# Reading a minibinder's interface with cytidylate kinase

Our starting design is a helical minibinder of 67 residues that lays its first two helices against a largely helical surface of cytidylate kinase from Sulfolobaceae.

Target sequence: MKIIISGPPGSGKSSVAKILSSKLSIKYVSAGLIFRDLAKRMNIDIVKLNKLAEDDFEIDKKIDLEMFKLIKSQDNVIIESHIGGWLFHNLSDLSIYLRAPLDVRAKRIASRDHISEDEAIIQIIKRERSHRERFLRYYGIDILDLSVFDLVINTSYLLPEDVADIILGVISRKNLHSALSH

Starting design: MTEREAIEDFALSLAESGPLPVMLHVLRSEGITPEQLIDFARRYYGPGSEEFRETKARMEAFFRKNM

Structure prediction before any mutation:
């Protein structure tokens, strides 16, 4: 069972992925973990690697290749990645995009990072504009085009457990249809 | 799986159903020609398979526009 969870910061990806990992007894890996492991192997700090990645698409390619190798090597894995759904949906049994409105995400990030909601909104808008431009320019991905995902969930009014239960329900229906086809 | 095999598999996965600009970046960065990737696809899927035919057509349409 290979599951990909994509979505913007503050959409609930990490919380939902951890719950699914626990309920399914499946390994959870985030793009952030792979990025930190790369920094460690290069013997540089994470801030410096982030700065290098801004100007060098080869770092992005290294991360994407490492994630690809991980997906191919594991029988069961949950991948948390902002754009992993667009890159790897054909390798997954289920690709999921989690979203929430800007104000909901800003509140979650403001609480997490101990900043004002207004400051969180400004940071999100600036970061998302830059990301959309980079992803379109270098990846050919419009992150507003969600058509590759099997499931898109607005997390605004749902607990992480509720979102996980919805996803588990979809997995159960897919397993039933697969069994009937064989 | 060797590092080279993983790179080729990744490029083929992108060629089949992923973002083609990423496929092209991988090919150029790794010195893989379009012909080499098509040859790999032929061996991977089989020359008579629908998967090979569709993947080849997708690559060739993209290469005509972007190379």
């Amino acid at each position: 069972m290979k599951i990909i969870i994509s979505g913007p910061p503050g959409s609930g990806k990490s919380s939902v992925a951890k719950i699914l990992s626990s309920k399914l007894s499946i390994k959870y890996v985030s793009a952030g973990l792979i990025f930190r492991d790369l920094a460690k192997r290069m013997n540089i700090d994470i801030v410096k690697l982030n700065k290098l990645a801004e100007d060098d698409f080869e770092i992005d390619k290294k991360i994407d290749l490492e994630m690809f190798k991980l997906i191919k090597s594991q029988d069961n894995v949950i991948i948390e990645s902002h754009i992993g759904g667009w890159l790897f949906h054909n390798l997954s049994d289920l690709s999921i995009y989690l979203r929430a409105p800007l104000d909901v995400r800003a509140k979650r990030i403001a609480s997490r990072d101990h900043i004002s909601e207004d400051e969180a909104i400004i940071q999100i808008i600036k970061r998302e504009r830059s990301h959309r431009e980079r992803f379109l320019r270098y990846y050919g991905i419009d992150i507003l085009d969600l058509s590759v995902f099997d499931l898109v969930i607005n997390t605004s009014y749902l607990l992480p457990e509720d979102v996980a239960d919805i996803i588990l329900g979809v997995i159960s229906r897919k397993n039933l249809h697969s069994a009937l086809s064989h | 799986m060797t590092e080279r095999e993983a790179i080729e598999d990744f490029a083929l996965s992108l060629a089949e159903s992923g973002p083609l600009p990423v496929m092209l970046h991988v090919l150029r960065s790794e010195g893989i020609t379009p012909e080499q990737l098509i040859d790999f696809a032929r061996r991977y899927y089989g020359p008579g398979s629908e998967e090979f035919r569709e993947t080849k057509a997708r690559m060739e349409a993209f290469f005509r526009k972007n190379m």

The binder's first helix runs along target Leu65, Phe68 and Lys69, while its second faces target Phe57, Lys61 and Tyr139. Nothing here has been measured: structures and outcomes alike are computed. We compare each mutant with the working design, the best one so far.

## 1. p.Ala6Ile

Binder Ala6, in the first helix, rests against target Lys69. If we built p.Ala6Ile, would it beat the starting design? Probably not; it is predicted to fall far short. No reliable pose emerges, so we can only guess that isoleucine's branching near the backbone fits poorly here.

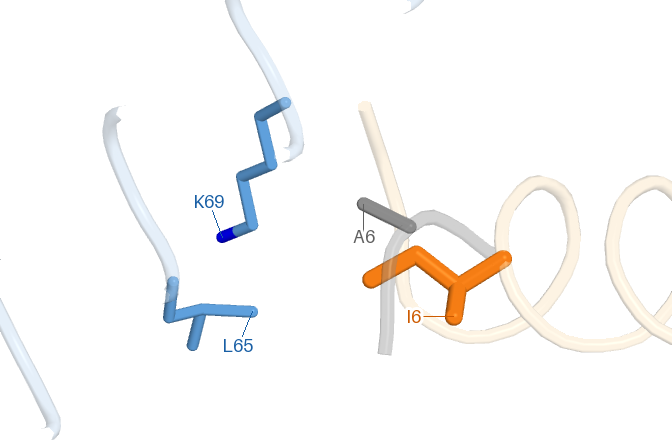
The p.Ala6Ile site, with the old side chain gray, the new one orange, and target Leu65 and Lys69 blue. Throughout, dashed lines are the polar contacts of just the one model drawn; the description keeps to bonds found in a majority of the models.

## 2. p.Glu3Leu

A turn earlier, binder Glu3 forms a salt bridge with target Lys69, close to the like-charged target Glu66. Is p.Glu3Leu deleterious to binding? Yes, severely so in the prediction. The mutant cannot be placed with confidence; perhaps the salt bridge outweighs the nearby repulsion.

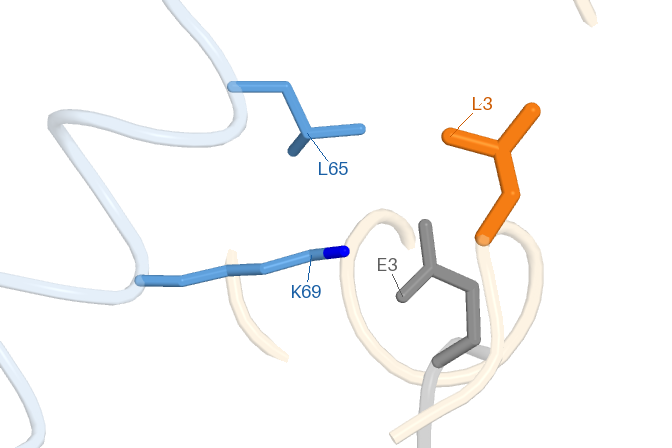
The p.Glu3Leu site with target Leu65 and Lys69.

## 3. p.Ile7Leu

Binder Ile7, in the first helix, leans on target Leu65. What would you expect from p.Ile7Leu? Expect weaker binding, most likely. The pose is uncertain, but since these side chains are isomers, shape seems to matter alongside hydrophobicity.

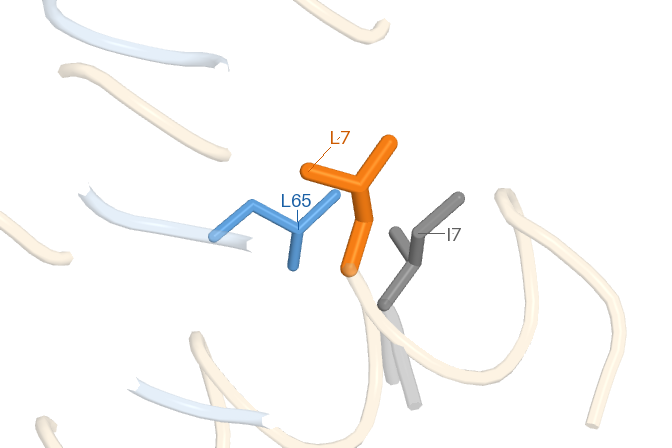
The p.Ile7Leu site with target Leu65.

## 4. p.Phe10His

Midway along that helix, binder Phe10 nestles among target Asp64, Leu65, Phe68 and Phe88. Does p.Phe10His make the association less stable? Yes, the modelled association is much less stable. No dependable pose results, plausibly because a smaller, polar ring suits this mostly oily pocket badly.

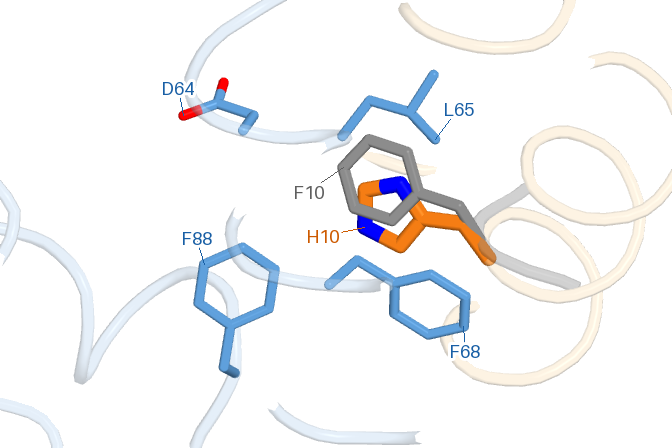
The p.Phe10His site with target Asp64, Leu65, Phe68 and Phe88.

## 5. p.Ser17Gly

Binder Ser17, ending the first helix, touches and hydrogen-bonds to target Asn90, while its backbone bonds to target His89. Is this a worse binder after p.Ser17Gly? Yes, it is predicted to bind far worse. Its placement is unresolved; flexible glycine may loosen the helix end.

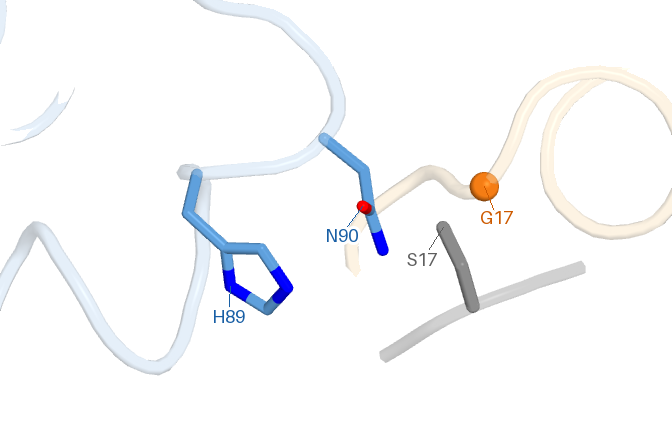
The p.Ser17Gly site with target His89 and Asn90.

## 6. p.His25Val

In the second helix, binder His25 lies against target Phe57. Would p.His25Val, once built, outdo the working design? Probably not; its computed binding is much weaker. Without a trustworthy pose, we can only suppose that valine lacks the ring's reach and flat face.

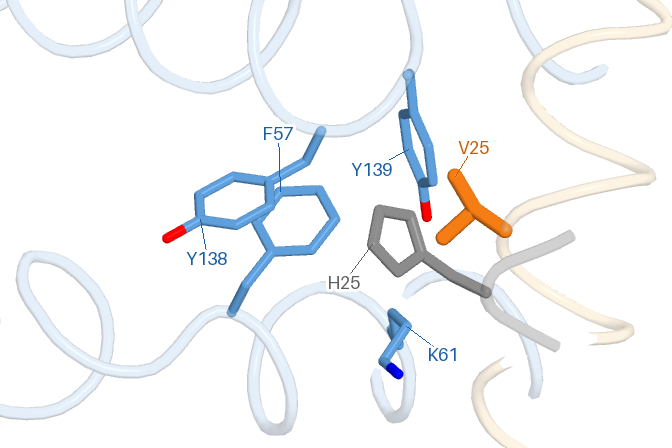
The p.His25Val site with target Phe57, Lys61, Tyr138 and Tyr139.

## 7. p.Tyr44Lys

Binder Tyr44, in the third helix, only grazes target Lys72. Does p.Tyr44Lys harm binding? No, it is predicted to help, and we carry it forward.

Binder Lys44 sits near the like-charged target Lys72, which hardly explains the gain. Elsewhere, binder Asp9 gains a salt bridge to that target lysine, while binder Val22 and His25 reach target Phe57 and Tyr138, respectively. Binder Glu3 no longer lies close to target Glu66, binder Ala6 leaves target Lys69, and binder Ser17 loses its hydrogen bond to target Asn90. The benefit may therefore be indirect.

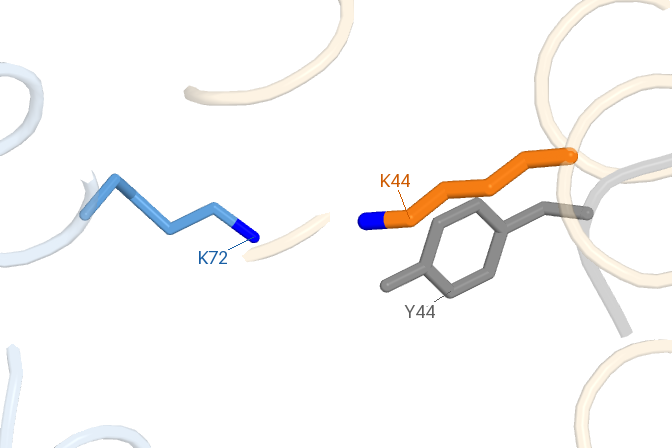
The p.Tyr44Lys site with target Lys72.

## 8. p.Ser17Pro

Binder Ser17 still touches target Asn90 and bonds through its backbone to target His89. What should we expect from p.Ser17Pro? Much weaker binding, probably. No convincing pose appears. Proline lacks an amide hydrogen and constrains the backbone, so, like glycine, it may upset the local geometry.

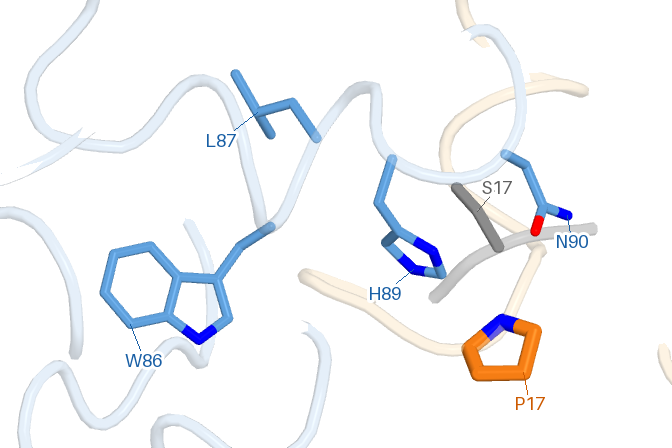
The p.Ser17Pro mutant laid onto the earlier design's pose, with target Trp86, Leu87, His89 and Asn90.

## 9. p.Glu30Trp

Binder Glu30, in the second helix, forms a salt bridge with target Lys61 near the like-charged target Glu58. Does p.Glu30Trp destabilize the association? Yes, its predicted stability falls.

Binder Trp30 lies against target Lys61 and Tyr139, and the pose shifts. Despite some new contacts, binder Glu3 loses its salt bridge, and binder Phe10 trades target Asp64 and Leu65 for Leu87. The new packing apparently cannot repay the lost charge pairing.

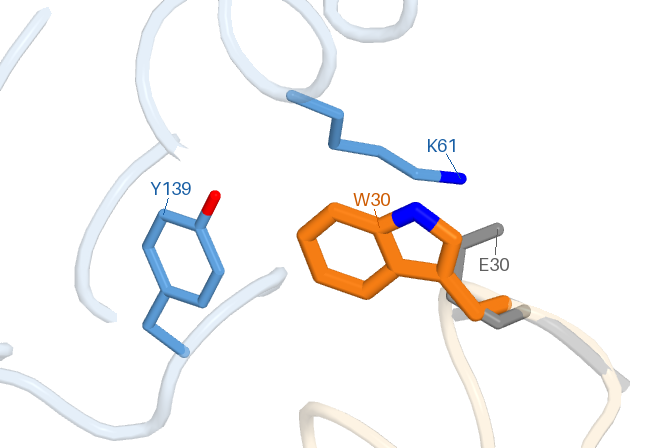
The p.Glu30Trp site with target Lys61 and Tyr139, the old binder laid onto the new pose.

## 10. p.Ala6Trp

Binder Ala6 now merely brushes target Leu65, Phe68 and Lys69. Does p.Ala6Trp leave us with a worse binder? No, it is predicted to bind better and becomes the working design. The indole spreads over target Phe68, Lys69 and Lys72. A broad, flat ring probably covers surface that alanine cannot reach, without isoleucine's early branching.

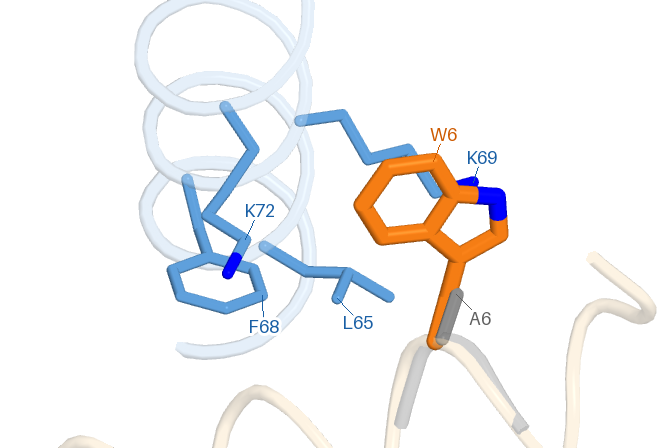
The p.Ala6Trp site with target Leu65, Phe68, Lys69 and Lys72.

## 11. p.Glu3Ala

Binder Glu3 retains its salt bridge to target Lys69. Suppose we made p.Glu3Ala: would it beat the working design? Probably not; it is expected to trail far behind.

Alanine makes no lasting target contact. Binder Val22 gains target Leu87, but hydrogen bonds from binder Ser17 to target His89 and binder Ser29 to target Glu58 disappear. With both leucine and alanine faring badly, the negative charge looks important.

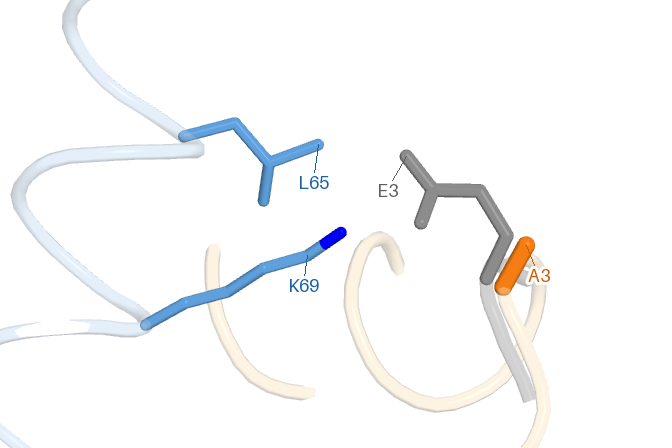
The p.Glu3Ala site with target Leu65 and Lys69.

## 12. p.Ser13Thr

Binder Ser13, in the first helix, touches target Phe68. Is p.Ser13Thr deleterious? No, it is computed to be about neutral, and we keep serine. Threonine holds that contact and adds target Leu91, suggesting room for a methyl group but little reward.

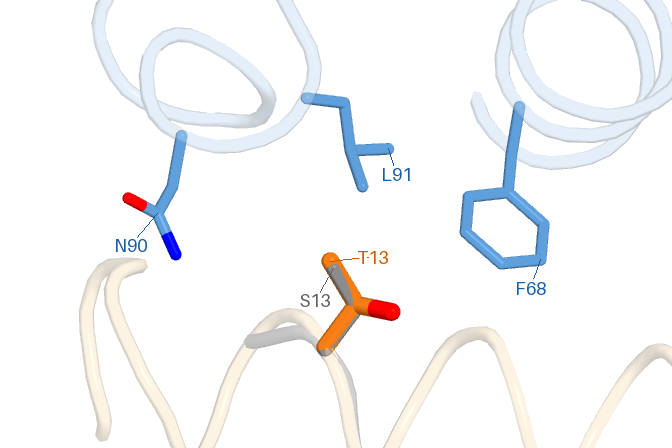
The p.Ser13Thr site with target Phe68, Asn90 and Leu91.

## 13. p.Ile7Thr

Binder Ile7 still sits against target Leu65. What do you expect of p.Ile7Thr? Expect far weaker binding, probably. Threonine scarcely reaches that leucine, and binder Ser29 loses its hydrogen bond to target Glu58. Threonine keeps the branching and leucine the hydrophobic bulk, so this position seems to need both.

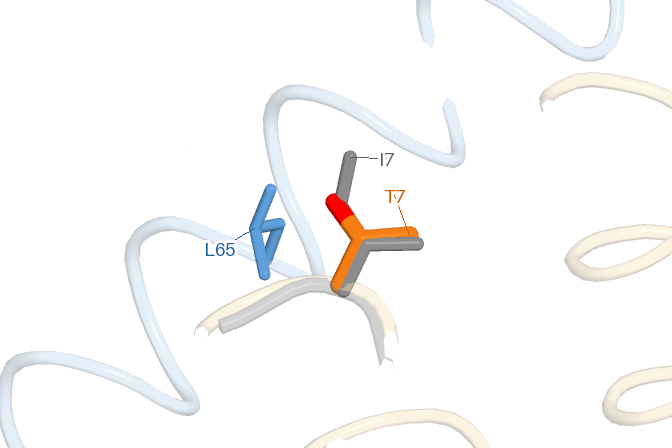
The p.Ile7Thr site with target Leu65.

## 14. p.His25Val

Binder His25 now contacts target Phe57 and Tyr138. In this setting, does p.His25Val make the association less stable? Yes, predicted stability drops sharply.

Valine touches target Tyr139 instead. Binder Ser13 and Val22 gain contacts with target Asn90 and Ile141, respectively, but binder Ser17 loses target His89 and Asn90, binder Pro19 loses target Leu87, and binder Glu3 nears the like-charged target Glu66. The ring may help seat the whole interface.

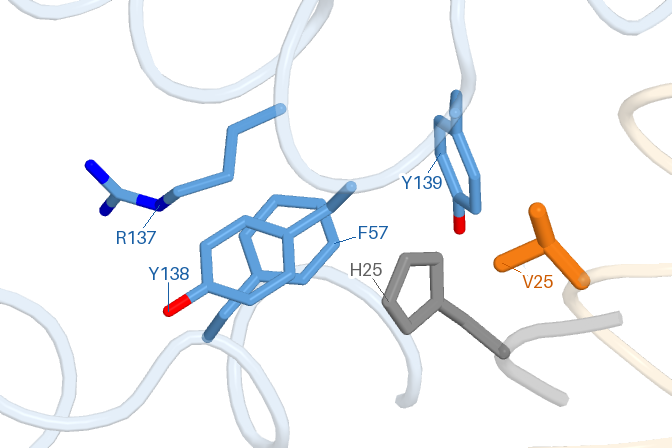
The p.His25Val site with target Phe57, Arg137, Tyr138 and Tyr139.

## 15. p.Val22Ile

Binder Val22, in the second helix, meets target Phe57 and Tyr139. Is the binder worse after p.Val22Ile? No, modelled binding is about the same, and valine stays. Isoleucine adds target Leu87 to those contacts, but valine presumably supplies enough hydrophobic surface already.

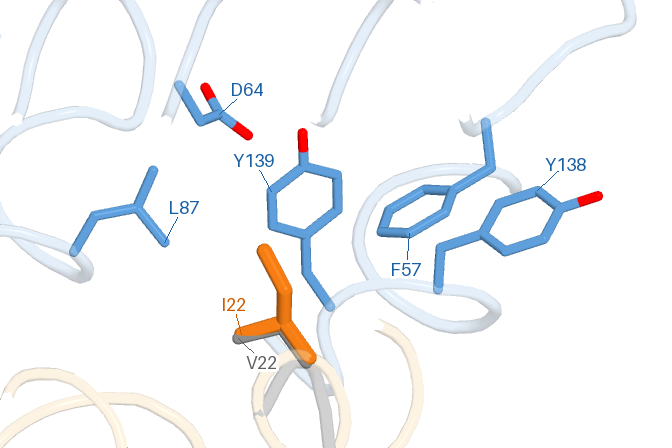
The p.Val22Ile site with target Phe57, Asp64, Leu87, Tyr138 and Tyr139.

## 16. p.Pro21Leu

Binder Pro21, early in the second helix, rests on Gly140 in a target loop. Were p.Pro21Leu built, would it beat the working design? Most likely, yes; predicted binding improves, and we carry it forward.

Leucine covers target Tyr138, Tyr139 and Gly140. Binder Ser17 also gains a hydrogen bond to the backbone of target Leu87 while leaving target Asn90. Longer hydrophobic reach onto the tyrosines plausibly explains the gain.

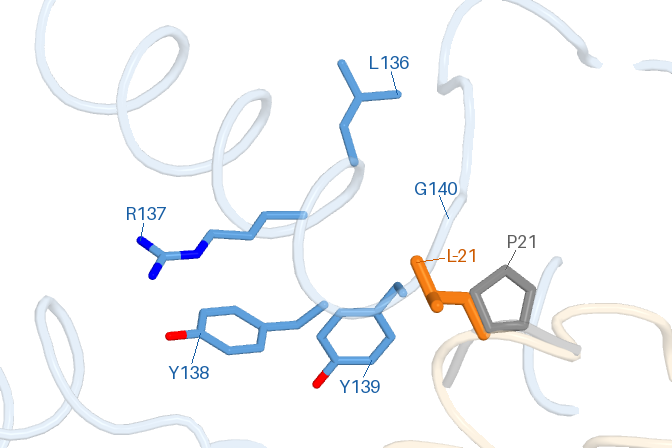
The p.Pro21Leu site with target Leu136, Arg137, Tyr138, Tyr139 and Gly140.

## 17. p.Trp6Lys

Binder Trp6 lies across target Phe68, Lys69 and Lys72. Is p.Trp6Lys deleterious to binding? Yes, the predicted loss is large, so tryptophan stays. The mutant finds no clear pose, perhaps because it exchanges an aromatic face for a positive charge beside the target's lysines.

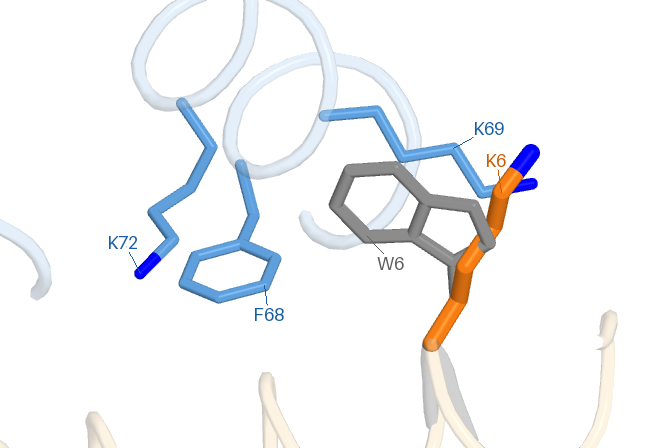
The p.Trp6Lys mutant laid onto the earlier design's pose, with target Phe68, Lys69 and Lys72.

## What does this target want?

The best design overall is p.Ala6Trp/p.Pro21Leu/p.Tyr44Lys. Its interface is confidently modelled, and it is predicted to bind far better than the start.

Final design: MTEREWIEDFALSLAESGPLLVMLHVLRSEGITPEQLIDFARRKYGPGSEEFRETKARMEAFFRKNM

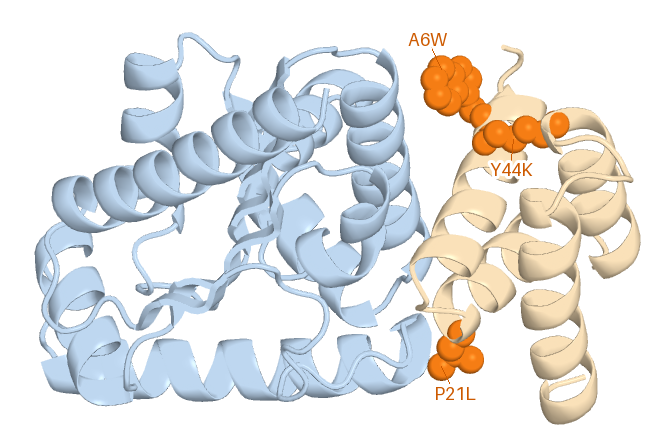
The whole final complex, target pale blue and binder pale orange, with side chains that differ from the start as orange spheres.

Along the binder's first helix, the predictions favor acidic Glu3 opposite target Lys69, broad aromatic Trp6 over target Phe68, branched hydrophobic Ile7 against target Leu65, and nonpolar Phe10 in its pocket. Binder Ser17 finishes the helix with hydrogen bonds to target Leu87 and His89.

Along the second, they favor hydrophobic binder Leu21 and Val22 and the ring of His25 against the patch formed by target Phe57, Tyr138 and Tyr139, with acidic binder Glu30 facing target Lys61. Lysine is preferred to tyrosine at binder position 44, possibly for indirect reasons, while positions 13 and 22 tolerate an extra carbon without clear benefit.

The predictions argue against removing the binder's charges at positions 3 and 30, placing isoleucine or lysine at 6, reshaping 7, making 10 polar, putting glycine or proline at 17, or exchanging the ring at 25 for valine.